# Shaping a nanobody against a Fis family regulator

A tryptophan on a beta strand is the landmark of this site on a Fis family transcriptional regulator from Gammaproteobacteria. Nearby helices add both nonpolar and charged side chains, and the binder, a nanobody, meets them mainly through its CDR2 and CDR3 loops.

Target sequence: MKKSEKKINNQLLKALTEACEASLERFDGFVWLTHFVNYSHFPDSLSVVCIFDTNRQLDNLRHSDNAGSMAQLIKQTLSAQGIEIKDINKHIRFDTEEACKKENAGKWNLRFNQRSAYH

Starting nanobody: EVQLVESGGGLVKPGGSLRLSCAASGFTFSSYIMAWFRQAPGKEREFVSAIFLGDYTNYADSVKGRFTISRDNAKNSLYLQMNSLRAEDTAVYYCAARSPVSAGGEYEYWGQGTLVTVSS

Predicted structure:
Amino acid sequence: MKKSEKKINNQLLKALTEACEASLERFDGFVWLTHFVNYSHFPDSLSVVCIFDTNRQLDNLRHSDNAGSMAQLIKQTLSAQGIEIKDINKHIRFDTEEACKKENAGKWNLRFNQRSAYH
Amino acid sequence: EVQLVESGGGLVKPGGSLRLSCAASGFTFSSYIMAWFRQAPGKEREFVSAIFLGDYTNYADSVKGRFTISRDNAKNSLYLQMNSLRAEDTAVYYCAARSPVSAGGEYEYWGQGTLVTVSS
Repeated sequence: MKKSEKKINNQLLKALTEACEASLERFDGFVWLTHFVNYSHFPDSLSVVCIFDTNRQLDNLRHSDNAGSMAQLIKQTLSAQGIEIKDINKHIRFDTEEACKKENAGKWNLRFNQRSAYH
Repeated sequence: EVQLVESGGGLVKPGGSLRLSCAASGFTFSSYIMAWFRQAPGKEREFVSAIFLGDYTNYADSVKGRFTISRDNAKNSLYLQMNSLRAEDTAVYYCAARSPVSAGGEYEYWGQGTLVTVSS
């Protein structure tokens, strides 16, 4: 990993950890998040996948203002680390443990590799 | 330096119980997702159970209802209570840790393992 990529990675991990911890307190059903990035096209390539426990909890988020609140939280934590995202909604994806259990036997590596939209 | 050290493995008869422990150091334990994996001879390492921040837990179908994962953040320790053990549970059991935001959900730290043998 190049020196410049290590710096971006450290900034990204700090921002997303803060967003994850805040999201655990604020959004019912939120469990964890992950990210994918191609440093050659950063920040446009950044993809943040927010994982909820059940499909119903995610549906509740999407039928409320909370999806927008979560997106703004992530944007703010990234900005605090010097990562500016123009349209944060283009960088956020949602998924559930329930869906992964039903469709991929709970194997997240398989699910992520099969879904190109997460990359 | 991060260290994960498993203990509690041994020989047990089918239907028996064991409790595995994992002592963690070198990172903020309460901020990490903790998991157990296992590897039987000649097989790939497989997921057993994980415990997330906020106490969400997940189990492989093959162990659900028989195994219970737990953590004690004050003691920096992870546990796996294994009940109703079967011969197919024979494996080396590994403790693993990852950041809740790790790229692709990959586990960053691994212990050296503790052997569990279930045999008559």

Every structure and outcome here is a prediction, with no measured affinity behind it. Each candidate is made from the incumbent, the best design so far, and compared with it. Numbering is sequential along each chain and follows no antibody scheme.

## 1. R98M

The binder's R98, in CDR3, rests against the target's W32. What happens when methionine takes its place?

Result: The edit is computed to be strongly favorable, and this candidate becomes the incumbent. M98 keeps the W32 contact, while the binder's Y56 gains a hydrogen bond to target D53. Methionine probably suits the indole ring because it covers it without bringing a charge into the interface.

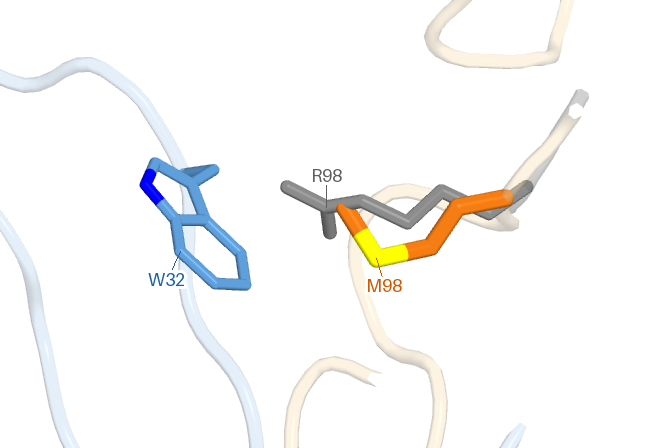
R98M beside target W32, with the old side chain in gray, the new one in orange and the target in blue. Each close-up shows one of several predicted models, with close polar atoms joined by dashes; only those that persist from model to model count as bonds in the text.

## 2. G54R

G54 in the binder's CDR2 has no steady contact with the target. How does arginine fare here?

Result: Arginine is computed to be favorable and joins M98 in the incumbent. R54 lies against target L24, hydrogen-bonds to its backbone and forms a salt bridge with E25. The long, positive side chain seems to engage a stretch of helix that glycine cannot reach.

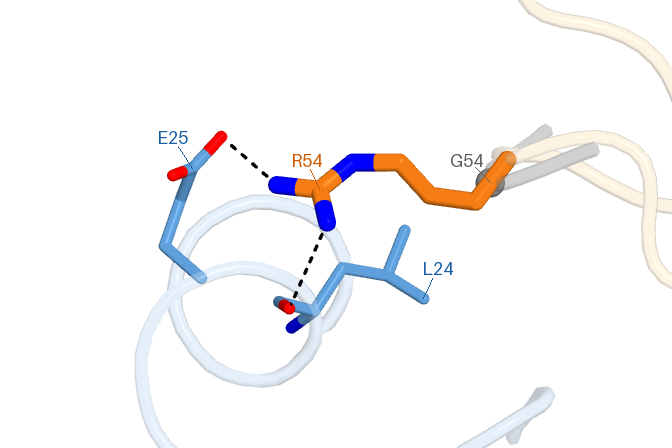
G54R with target L24 and E25.

## 3. Y56R

The binder's Y56, in CDR2, touches target V31, D53 and E97 and hydrogen-bonds to D53. What does arginine do among these residues?

Result: This candidate is computed to be unfavorable. R56 contacts target G29 and V31 and pairs with neither acid, although the binder's P100 gains contacts with target C20 and L33. Losing the ring's broad packing surface is the likely cost.

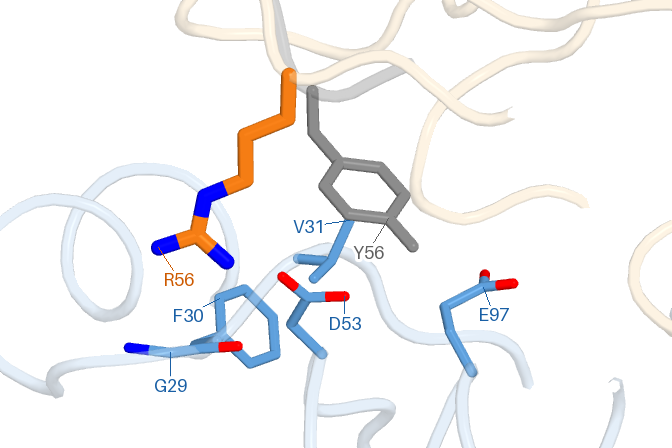
Y56R with target G29, F30, V31, D53 and E97.

## 4. F52S

In the binder's CDR2, F52 sits against target V31 and W32. What follows from a change to serine?

Result: The change is computed to be strongly unfavorable. S52 only grazes V31, and the hydrogen bond from binder Y56 to target D53 disappears. Binder P100 again gains contacts with target C20 and L33, but a small polar residue at 52 probably leaves a nonpolar patch uncovered.

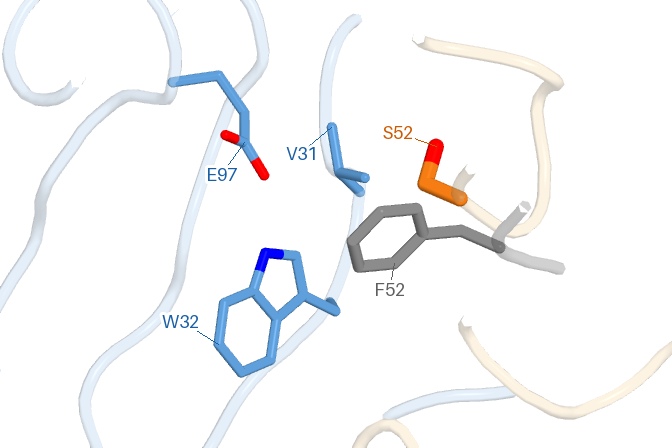
F52S with target V31, W32 and E97.

## 5. G104V

The backbone of binder G104, in CDR3, hydrogen-bonds to target T34 and to the backbone of H35. What is the effect of valine?

Result: Valine is computed to be highly unfavorable. V104 touches target F36 and binder P100 gains contacts with target C20 and L33, but the glycine's hydrogen bonds are gone. A branched side chain may keep the loop from lying close along the strand.

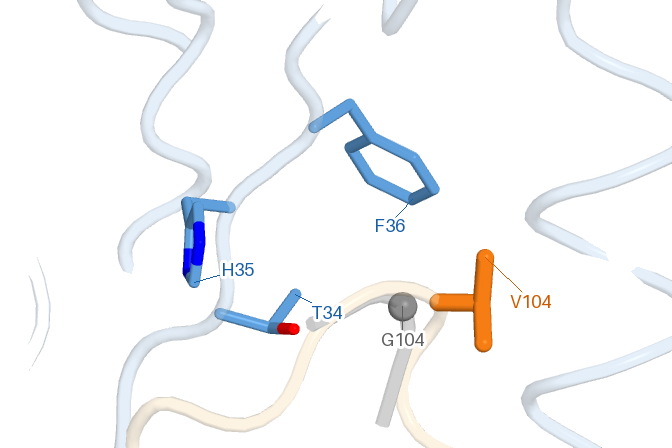
G104V with target T34, H35 and F36.

## 6. P100L

In the incumbent, P100 of CDR3 only brushes target C20 and L33. How does leucine compare?

Result: The edit is computed to be unfavorable by a wide margin, even though L100 settles against C20. The contacts do not explain the loss. Proline restricts the backbone, so its value may lie in shaping the loop.

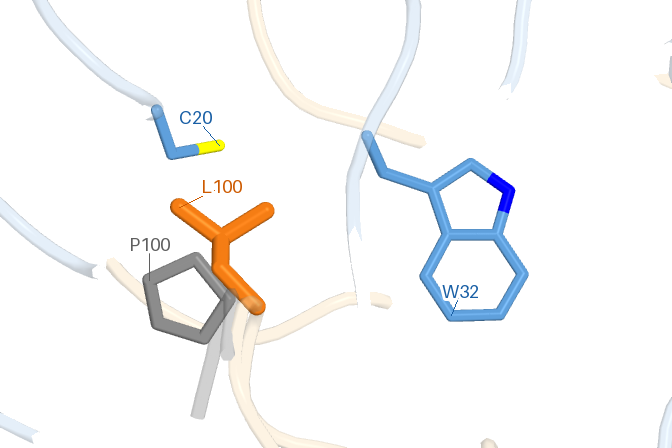
P100L with target C20 and W32.

## 7. F52R

The binder's F52 covers target V31 and W32, with the acidic E97 nearby. What comes of placing arginine here?

Result: This candidate is computed to be strongly unfavorable. R52 still touches V31 and W32 and forms a salt bridge with E97, but the binder's Y56 and N58 lose their contacts with that glutamate. The new ion pair appears to displace existing interactions while putting charge on a nonpolar patch.

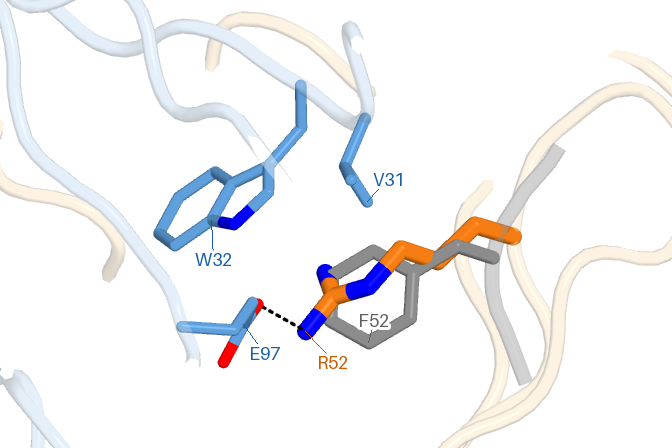
F52R with target V31, W32 and E97.

## 8. N58Q

N58 in the binder's CDR2 hydrogen-bonds to target E97. How does glutamine, the same amide on a longer arm, perform?

Result: Glutamine is computed to be unfavorable. Q58 keeps the bond to E97 and binder P100 gains contact with target C20, so the contacts offer no clear cause. The more flexible side chain may cost more to hold in place.

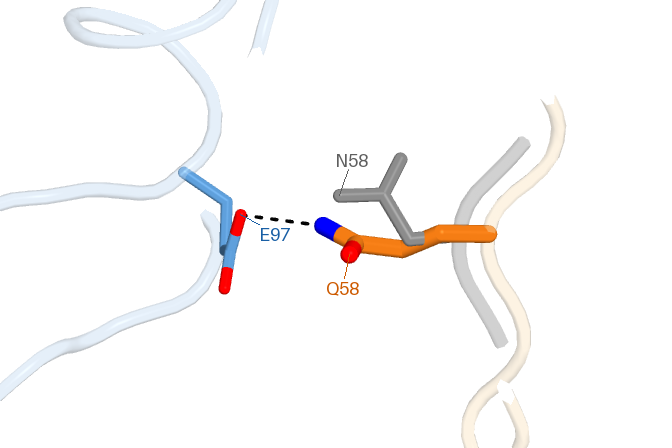
N58Q with target E97.

## 9. Y59V

The binder's Y59, in CDR2, makes only glancing contact with target K101. What does valine change?

Result: The edit is computed to be about neutral, and the incumbent keeps Y59. V59 has the same marginal contact with K101, suggesting that this side chain contributes little to the interface.

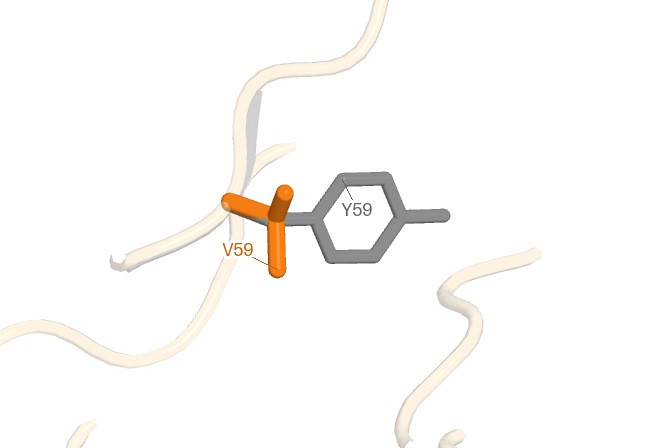
Y59V, with no target residue close enough to be drawn.

## 10. G105L

G105 in the binder's CDR3 uses its backbone to hydrogen-bond to target T34. What happens with leucine in its place?

Result: Leucine is computed to be strongly unfavorable. The prediction gives no reliable placement, so no new contacts can be described. One possibility is that the loop needs glycine's small size or backbone freedom to fit beside the strand.

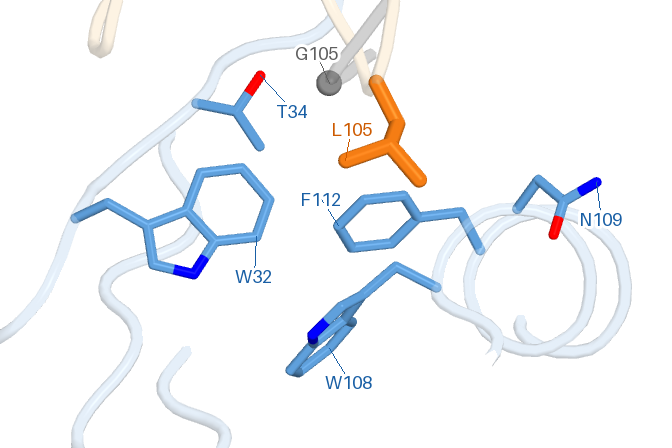
G105L with target W32, T34, W108, N109 and F112.

## 11. L53Y

The binder's L53, in CDR2, leans on L24 of a target helix. How does tyrosine do there?

Result: This edit is computed to be very unfavorable. Y53 keeps the L24 contact and also reaches target C20, so lost packing is not the evident cause. A rigid ring with a polar tip may fit this spot less comfortably than leucine.

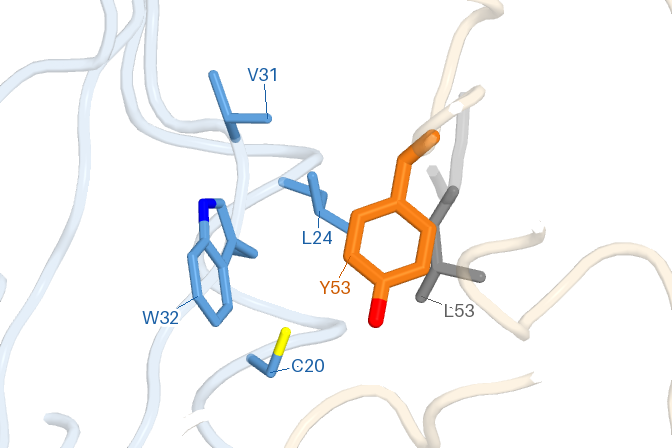
L53Y with target C20, L24, V31 and W32.

## 12. R54T

Binder R54 touches target L24, bonds to its backbone and pairs with E25. What follows when it becomes threonine?

Result: Threonine is computed to be unfavorable. T54 scarcely reaches L24, and the hydrogen bond and salt bridge are lost. It is probably too short, and lacks the charge, to replace arginine. New contacts from binder P100 to target C20 and L33 do not make up the difference.

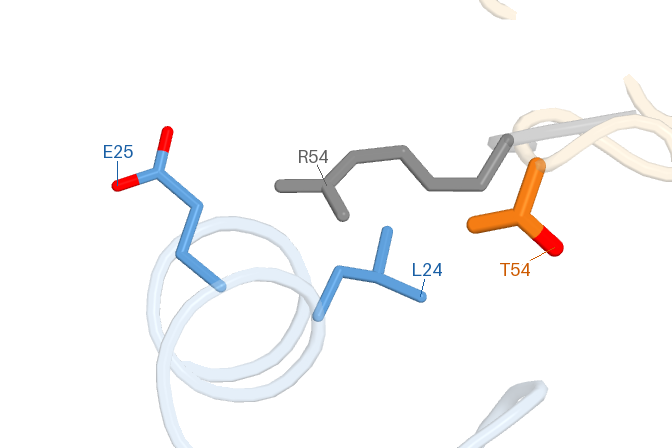
R54T with target L24 and E25.

## 13. L53W

The partner of binder L53 is target L24. What is the effect of tryptophan, with its larger surface?

Result: The candidate is computed to be strongly unfavorable. W53 spreads across target T17, E21 and L24, yet, as with tyrosine, wider contact brings no predicted gain. Both results suggest that a bulky ring here disturbs how the binder sits against the helix.

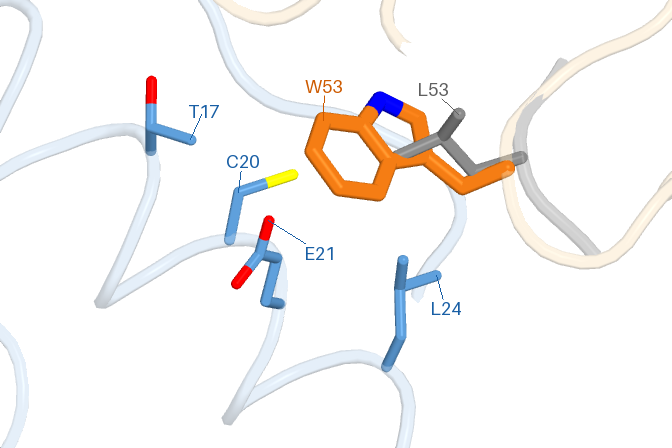
L53W with target T17, C20, E21 and L24.

## 14. P100M

Binder P100 lightly touches target C20 and L33. How does the flexible, unbranched methionine fare?

Result: Methionine is computed to be highly unfavorable, although M100 lies against target C20 and W32. Since leucine fares similarly, the loss of proline is a likelier cause than the shape of either replacement.

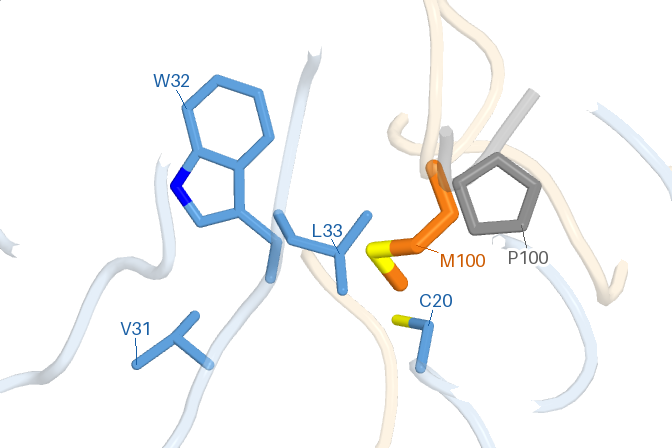
P100M with target C20, V31, W32 and L33.

## 15. F52L

The ring of binder F52 meets target V31 and W32. What happens with leucine, which is nonpolar but not aromatic?

Result: The edit is computed to be unfavorable, though less so than serine or arginine. L52 retains contact with both V31 and W32. Nonpolar character seems to supply part of what this position needs, with the broad aromatic face supplying the rest.

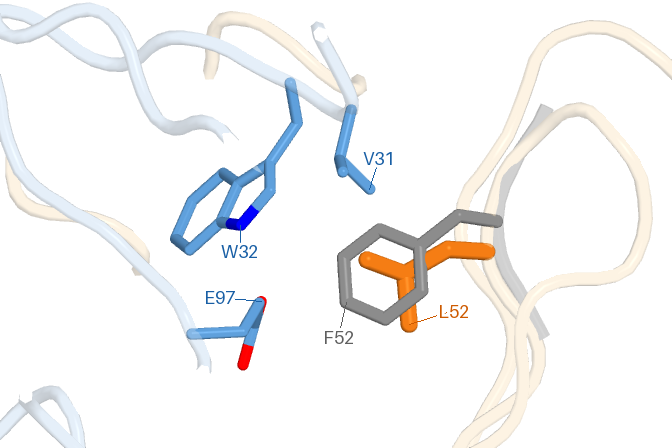
F52L with target V31, W32 and E97.

## 16. Y56F

Binder Y56 lies against target V31, D53 and E97, with a hydrogen bond to D53. What does removing its hydroxyl do?

Result: Phenylalanine is computed to be roughly equivalent, so Y56 stays in the incumbent. F56 keeps the same packing partners without the hydrogen bond. Taken with Y56R, this suggests that the ring matters more than the hydroxyl.

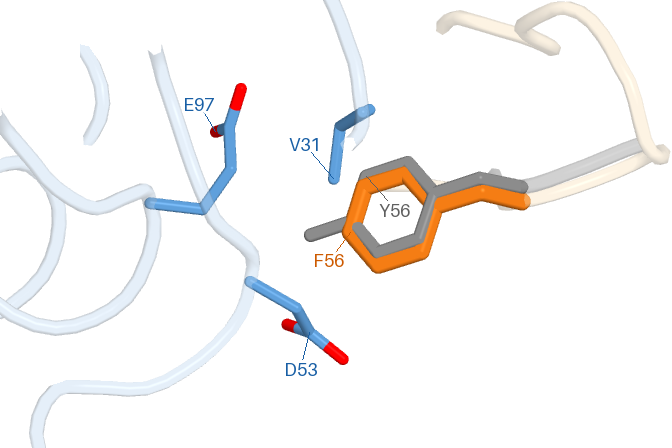
Y56F with target V31, D53 and E97.

## 17. P100I

The binder's P100 is just within reach of target C20 and L33. How does isoleucine, which branches close to the backbone, compare?

Result: This candidate is computed to be strongly unfavorable. I100 contacts C20, while binder R54 loses its packing against target L24. Leucine, methionine and now isoleucine all point toward a structural role for proline that extra nonpolar contact cannot replace.

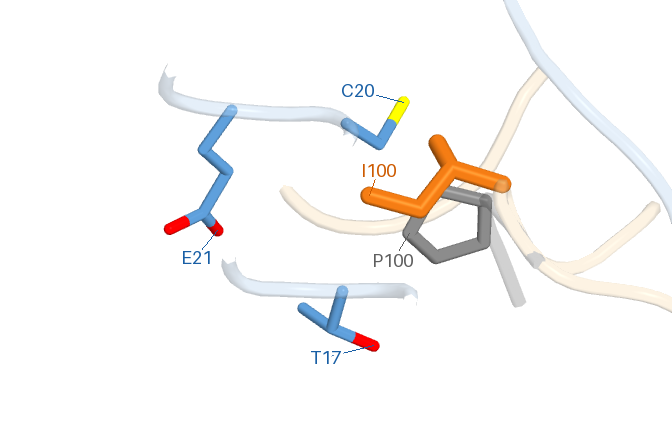
P100I with target T17, C20 and E21.

## 18. R54D

Binder R54 engages target L24 and forms a salt bridge with E25. What comes of reversing its charge with aspartate?

Result: The reversal is computed to be unfavorable by a large margin. D54 hardly touches L24 and loses the hydrogen bond and salt bridge, though binder P100 gains contact with target C20. Repulsion from E25 could explain why aspartate does worse than uncharged threonine.

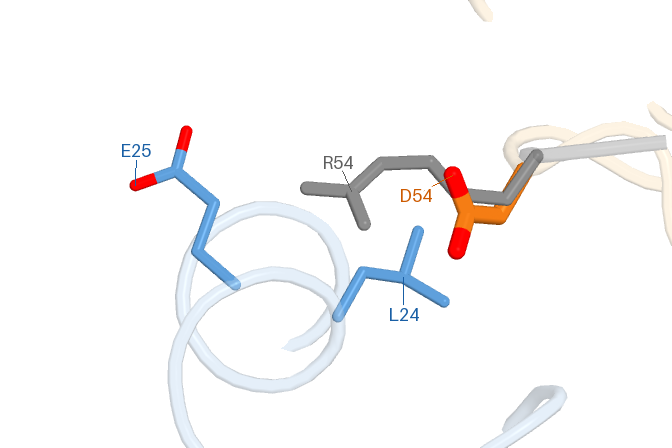
R54D with target L24 and E25.

## 19. V101T

V101 in the binder's CDR3 nestles among target L13, L16 and L33, and its backbone hydrogen-bonds to H35. How does threonine, similar in shape but polar, perform?

Result: Threonine is computed to be unfavorable. T101 keeps L16, L33 and the H35 bond and adds a hydrogen bond to target T17, but loses L13. Binder Y56 also loses its contact with target V31 and its bond to D53. The new bond probably fails to repay the cost of placing a hydroxyl among leucines.

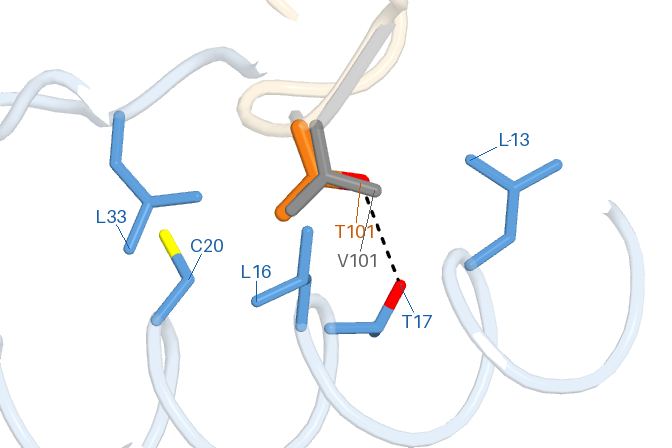
V101T with target L13, L16, T17, C20 and L33.

## The final design

The best design overall is R98M/G54R. Relative to the starting nanobody it is computed to be strongly favorable, and its interface is predicted with confidence.

Final sequence: EVQLVESGGGLVKPGGSLRLSCAASGFTFSSYIMAWFRQAPGKEREFVSAIFLRDYTNYADSVKGRFTISRDNAKNSLYLQMNSLRAEDTAVYYCAAMSPVSAGGEYEYWGQGTLVTVSS

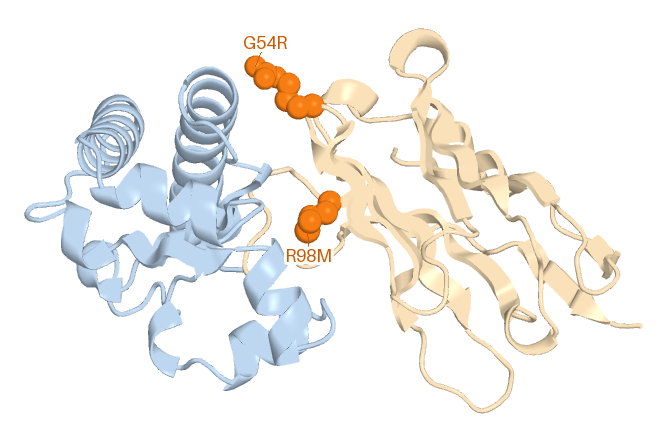
The whole final complex, with the target in pale blue, the binder in pale orange and the side chains of binder R54 and M98 as orange spheres.

## What this target wants from a binder

The predictions favor uncharged, nonpolar cover for the target's V31 and W32. The binder supplies it with phenylalanine at 52 and methionine at 98, joined by I33 of CDR1. An aromatic ring at binder position 56, either tyrosine or phenylalanine, extends that surface toward target D53 and E97, and asparagine is preferred to glutamine at binder position 58.

At the target's L24 and E25, the predictions favor leucine at binder position 53 and a long, positive arginine at 54. In CDR3 they favor proline at 100, nonpolar valine at 101 for the target's leucine cluster, and glycines at 104 and 105, where the binder's backbone bonds to the target strand at T34 and H35.

The edits they disfavor put charge against the target's W32, an acid near its E25 or a hydroxyl among its leucines. They also disfavor large rings at binder position 53 and replacement of the CDR3 proline or those glycines. Several of these edits add contacts and still fare worse, so a new contact is best judged alongside the packing and backbone shape it may disturb.